Mutating a minibinder against a DUF86 domain-containing protein

The target was a DUF86 domain-containing protein from Bacillales.

Target sequence: MYFVDRKAIEEKLSLLNEYLNFYKSKNEWTTFTDKLLLERIVHIIIESILDVGNAIIDGFIMRDPGSYEDIIAILLDEKVVSENNAGGLKNVITLRKMVVRDYTNVDHEELDRVFLTNIECLNNFSSSVQEYLKNELGHVTAFKPDEGM

Starting binder sequence: GSERVVKEIREVMEEIEEAGEVSDEAFFKLMRLMKEFRKYAKTPEEMKIFRELREKYRKYLKEYAEKLEKENQ

All structures and effects here were computed rather than measured, with a predicted score for the interface deciding each comparison.

The starting binder served as the first template. With tyrosine in place of its Phe50 and glutamate in place of Lys62, computed binding fell sharply. Both sites lay on the binder's third helix, where Phe50 had rested against the target's Ile61 and Met62, and Lys62 against its Glu136. The mutant could not be placed with confidence, though a glutamate facing Glu136 could plausibly have been repelled.

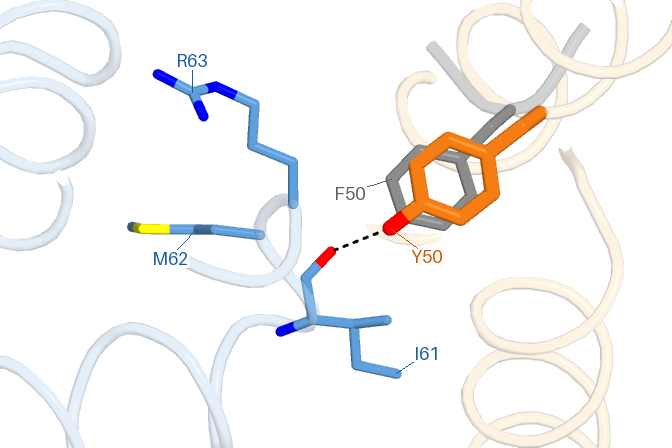
Tyrosine in place of Phe50 near target Ile61, Met62 and Arg63, with the old side chain gray, the new one orange and target residues blue. In every panel, a dashed line is a polar contact in that particular model; the text follows the consensus of the predictions, so the two can differ.

Proline in place of Arg38, again with glutamate in place of Lys62, was far inferior by the score. From the second helix, Arg38 had formed salt bridges with the target's Asp58 and Asp64 and hydrogen bonds to the backbone of its Ile57 and Met62. Proline can do neither and tends to disrupt helices, but no reliable pose emerged to show what happened.

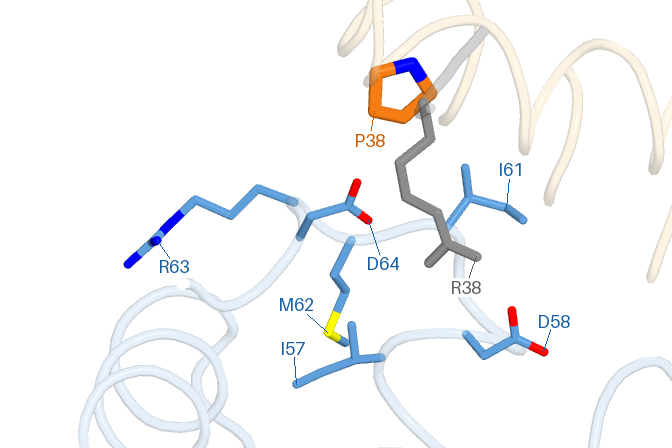
Proline in place of Arg38, with target Asp58, Met62 and Asp64.

Tyrosine in place of Arg38 and isoleucine in place of Leu68 lowered computed binding. The tyrosine lay against the target's Arg63 and Asp64 and hydrogen bonded to the latter's backbone, but a neutral ring could not keep the salt bridges. On the third helix, Ile68 lost the leucine's hold on target Val140. Either loss might have mattered.

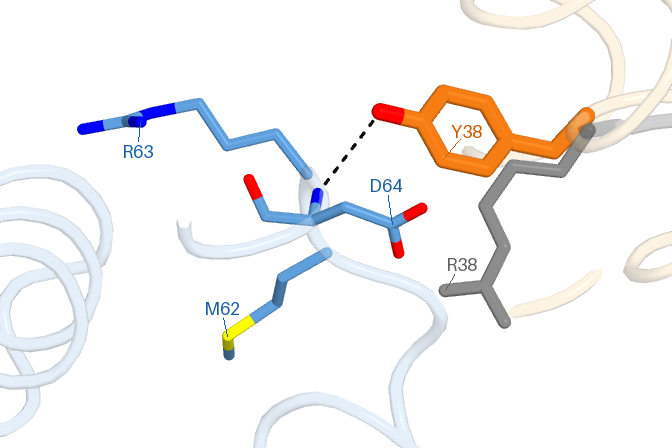
Tyrosine in place of Arg38 near target Met62, Arg63 and Asp64, with the old binder laid onto the new pose.

A mutant with lysine in place of Phe28 and threonine in place of Arg58 was inferior by the score. Phe28, on the second helix, had covered the target's Met1, which lysine only grazed. On the third helix, the short, neutral threonine gave up the arginine's salt bridge with target Glu136. New contacts elsewhere apparently did not compensate.

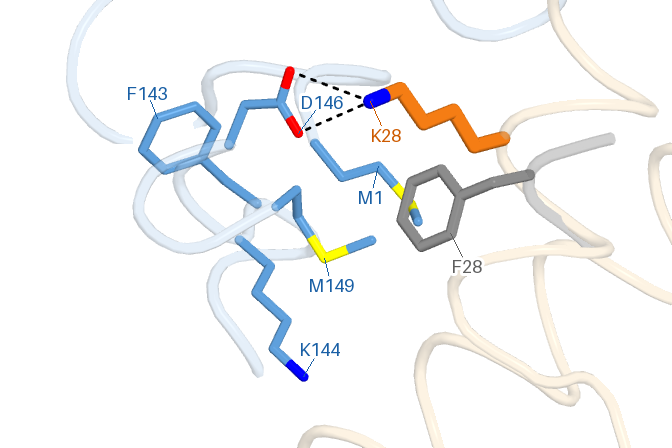
Lysine in place of Phe28, with target Met1, Phe143 and Met149.

Tryptophan in place of Arg38, together with serine in place of Glu69, sent computed binding far down. Glu69, late in the third helix, had leaned on the target's His139 and hydrogen bonded to its backbone. The prediction gave no trustworthy arrangement, so a mismatch between the bulky, uncharged tryptophan and the target's aspartates remained only an inference.

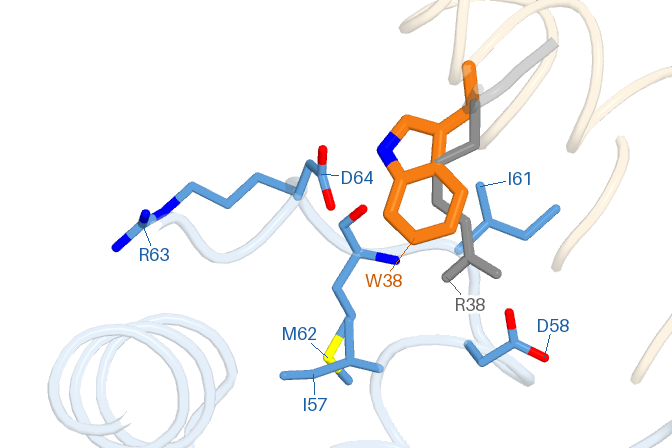
Tryptophan in place of Arg38, with target Asp58, Ile61 and Asp64.

With serine in place of Arg38 and arginine in place of Lys62, the mutant was inferior by the score. Arg62 gained a salt bridge with the target's Glu136, but the small serine merely brushed target Ile61, Met62 and Asp64. The new charge pair seemed a poor trade for the network around Arg38.

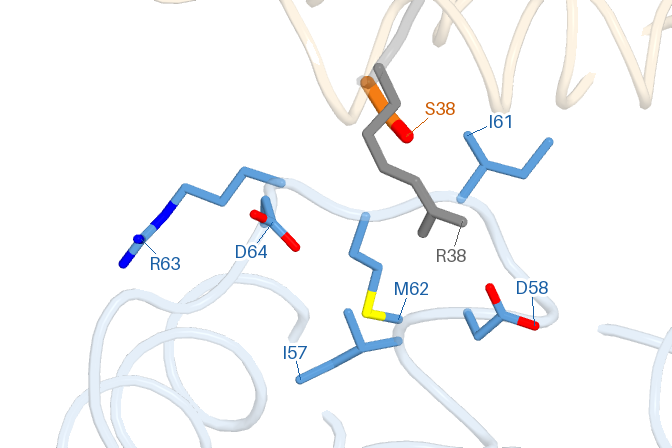
Serine in place of Arg38, with target Asp58, Met62 and Asp64.

Leucine in place of Phe50 and glutamate in place of Leu68 brought computed binding down. The smaller Leu50 had no lasting contact where the ring had met the target's Ile61 and Met62, and the charged Glu68 hardly reached target Val140. Nonpolar packing thinned at both sites, a likely reason for the decline.

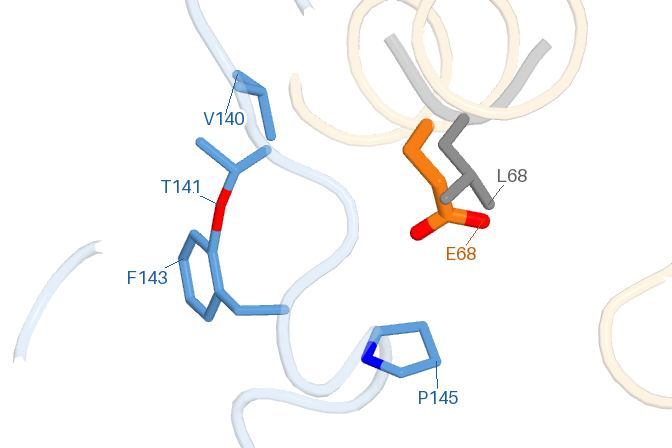
Glutamate in place of Leu68, with target Val140, Phe143 and Pro145.

When the binder received tyrosine in place of Phe28 and methionine in place of Lys35, computed binding went up. On the second helix, Lys35 had paired with the target's Asp58 and touched its Ile61. Methionine surrendered the salt bridge but nestled against both Ile61 and Met1, a nonpolar patch suited to a flexible, greasy side chain. Tyr28 left Met1 and only skimmed target Phe143. Neither mutation could be credited separately, and both were carried into the new template.

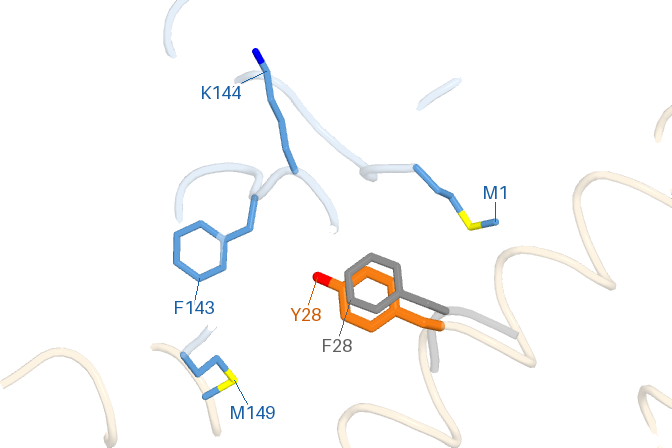
Tyrosine in place of Phe28, with target Met1, Phe143 and Met149.

Methionine in place of Tyr28, paired with tyrosine in place of Lys62, proved far inferior to this template by the score. Met28 found no stable partner. Tyr62 still lay against the target's Glu136, but offered a hydrogen bond where the lysine had made a salt bridge in this template. Losing that charge may have hurt, although such modest changes did not fully explain the size of the drop.

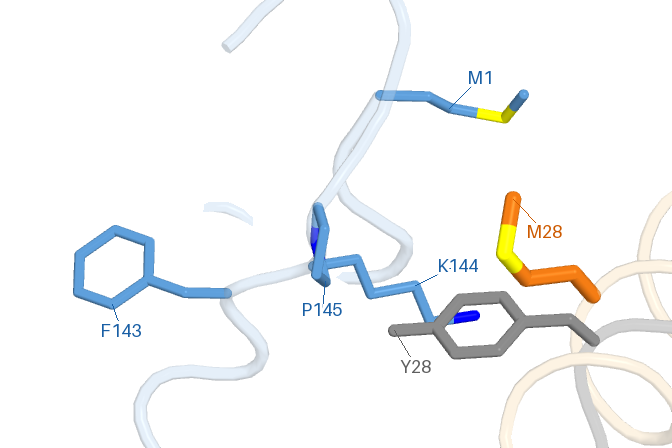
Methionine in place of Tyr28, with target Met1, Phe143 and Pro145.

Valine in place of Ala65 left computed binding about level. Both side chains sat against the target's Leu137 from the third helix, while the binder's Arg58 and Glu69 lost some packing. The site appeared to accept either small nonpolar residue, and the template kept its alanine.

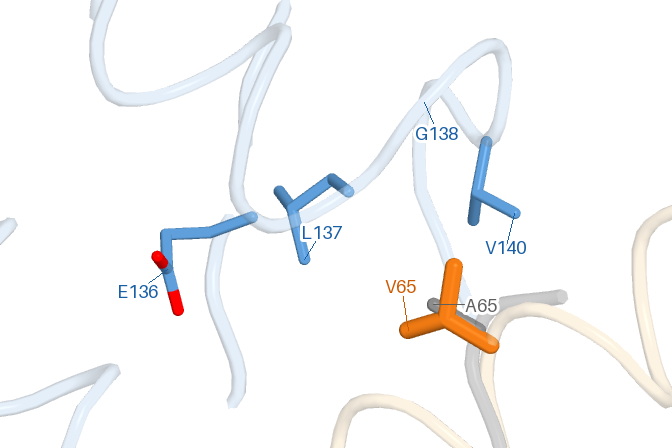
Valine in place of Ala65, with target Glu136, Leu137 and Val140.

Aspartate in place of Glu71 was essentially equivalent by the score. Neither residue, near the end of the third helix, made a persistent contact with the target, so shortening the side chain presumably had little to disturb. The mutation was not kept.

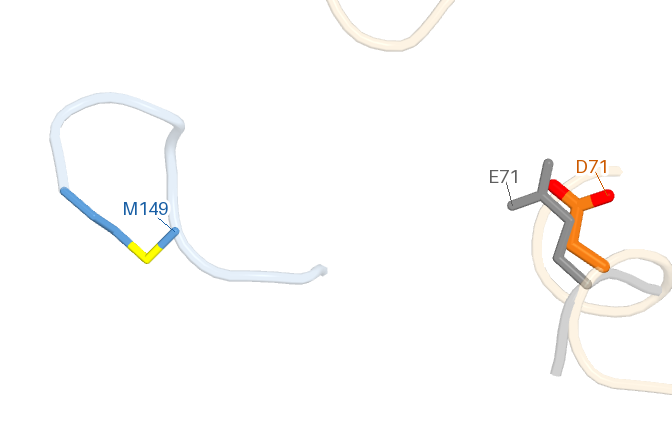
Aspartate in place of Glu71, with target Met149.

Histidine in place of Arg54 was superior by the score. At this third-helix site, histidine preserved the hydrogen bonds to the backbone of the target's Phe60 and Ile61, kept touching Met62 and added packing on Ile61. The salt bridge to target Glu78 passed to the binder's Arg58, which also settled against target Phe60 and hydrogen bonded to Tyr132. The compact ring may have made room for that neighbor, outweighing packing lost by the binder's Met47 and Phe50. His54 joined Tyr28 and Met35 in the template.

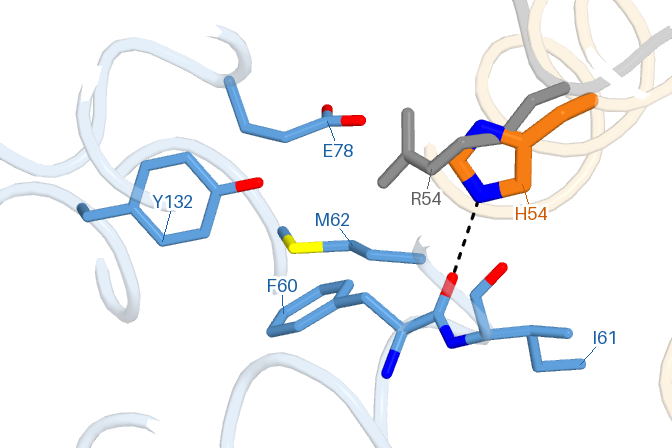
Histidine in place of Arg54, with target Phe60, Ile61, Met62, Glu78 and Tyr132.

Arginine in place of Tyr28 and asparagine in place of Arg38 caused a large fall in computed binding. Tyr28 had rested on the target's Pro145 in this template, and arginine made only glancing contact there. Asn38 retained packing on target Ile61 and the hydrogen bond to the Met62 backbone, but not the salt bridges to Asp58 and Asp64. This suggested that hydrogen bonding could not stand in for positive charge.

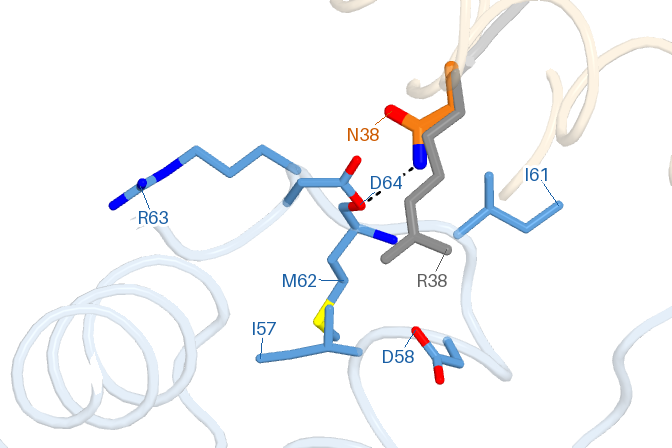
Asparagine in place of Arg38, with target Asp58, Met62 and Asp64.

The mutant carrying leucine in place of Arg38 and valine in place of Leu61 was far inferior by the score. Leu38 kept only the packing on the target's Ile61, with nothing polar to offer the aspartates. On the third helix, Leu61 had spanned target Phe3 and Phe60, whereas the shorter valine reached just Phe3. Both losses could have contributed.

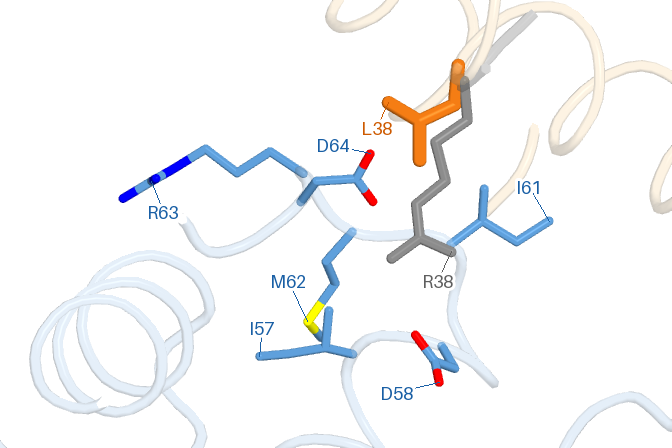
Leucine in place of Arg38, with target Asp58, Ile61 and Asp64.

With histidine in place of Arg32 and threonine in place of Met35, computed binding hardly moved. On the second helix, Arg32 had only brushed the target's Met149, and histidine made no regular contact. Thr35 lost Met1 and most of the contact with Ile61 on the target, while the binder's Lys62 regained a salt bridge to Glu136. That may have offset the loss, or the methionine's packing may have been dispensable. The template stayed as it was.

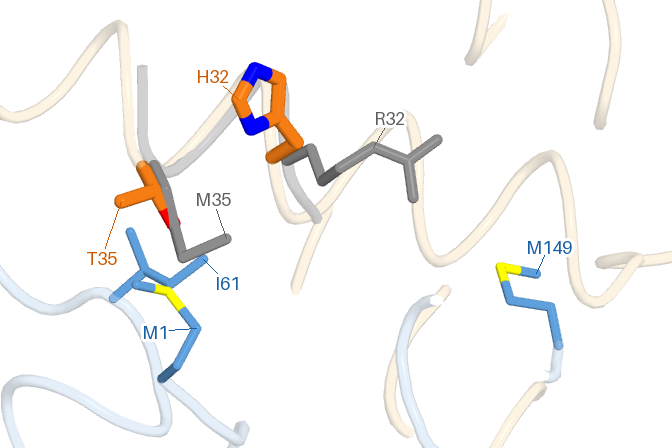
Histidine in place of Arg32 and threonine in place of Met35, with target Met1, Ile61 and Met149.

Aspartate in place of Tyr57 and valine in place of Glu69 drove computed binding steeply down. The third-helix tyrosine had covered the target's Ile61, which the small, charged aspartate scarcely touched. Val69 lost the glutamate's hydrogen bond to the target's His139 backbone and most of its packing on that loop. The binder's His54 also lost its bond to the target's Phe60 backbone, so the damage probably spread beyond the mutated sites.

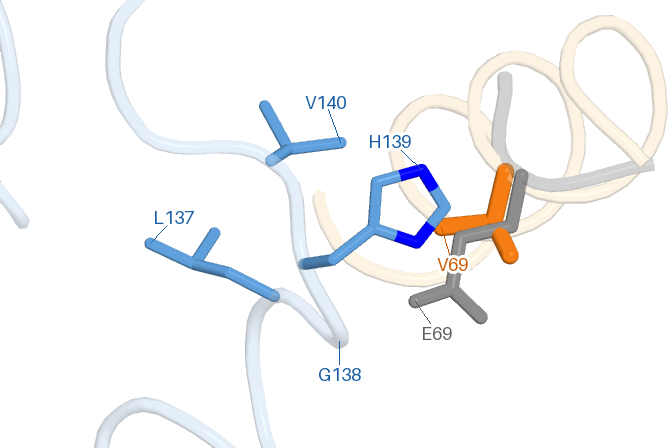
Valine in place of Glu69, with target Gly138, His139 and Val140.

Tryptophan in place of Met47 and glutamate in place of Lys62 gave a mutant far inferior by the score. Early in the third helix, Trp47 packed against the target's Arg63, which methionine had only grazed. Position 62 stayed in faint contact with target Glu136, and the binder's His54 slipped off target Met62. These contacts explained little, but repulsion from Glu136 would fit the poor showing of every mutant containing Glu62.

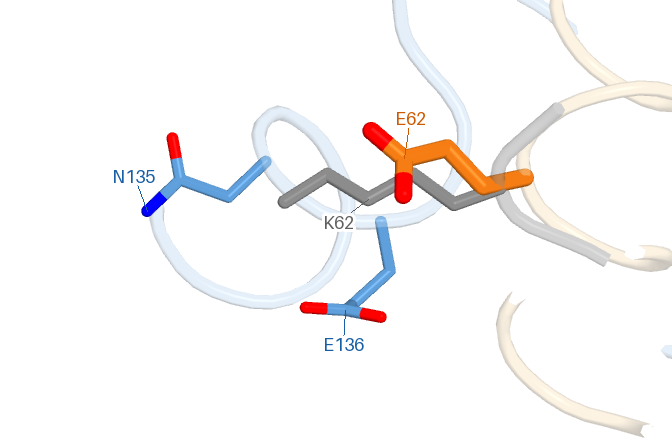
Glutamate in place of Lys62, with target Asn135 and Glu136.

The best design overall carried tyrosine in place of Phe28, methionine in place of Lys35 and histidine in place of Arg54. It was far superior to the starting binder by the score, and its interface was predicted with confidence.

Final binder sequence: GSERVVKEIREVMEEIEEAGEVSDEAFYKLMRLMMEFRKYAKTPEEMKIFRELHEKYRKYLKEYAEKLEKENQ

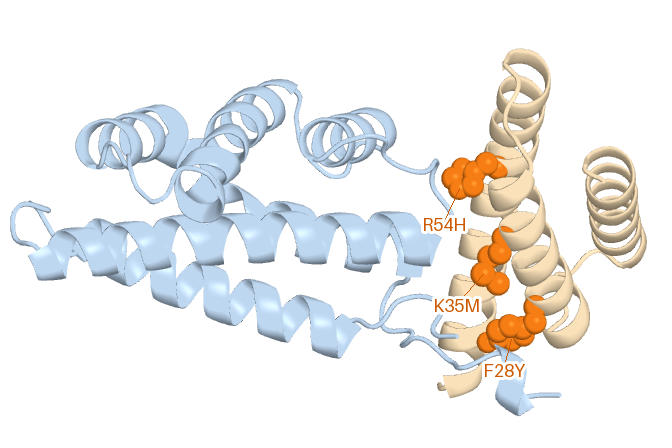
The final complex, with the target pale blue, the binder pale orange and side chains that differ from the start as orange spheres.

The predictions favored a binder that surrounded the target's Ile61 with nonpolar and aromatic side chains, here Met34, Met35 and Tyr57, although threonine was tolerated at 35 in one pairing. Beside that patch, they favored arginine at binder position 38, long and charged enough to bridge target Asp58 and Asp64. Every replacement there fared worse, though each came with another mutation. The only gain isolated to one mutation was histidine at 54, which bonded to the target's loop backbone while binder Arg58 engaged target Glu78, Tyr132 and Glu136.

Further out, the favored design placed Met31 and Leu61 against the target's Phe3, with Leu61 also reaching Phe60. It had an aromatic ring at 28 near target Pro145, a small nonpolar residue at 65 against Leu137, leucine at 68 against Val140 and Phe143, and glutamate at 69 by the His139 backbone. With the caution that paired mutations share the blame, the predictions argued against removing the charge at 38 or 58, putting an acid at 62 opposite target Glu136, and shrinking or charging the binder's packing residues at 50, 57, 61 and 68.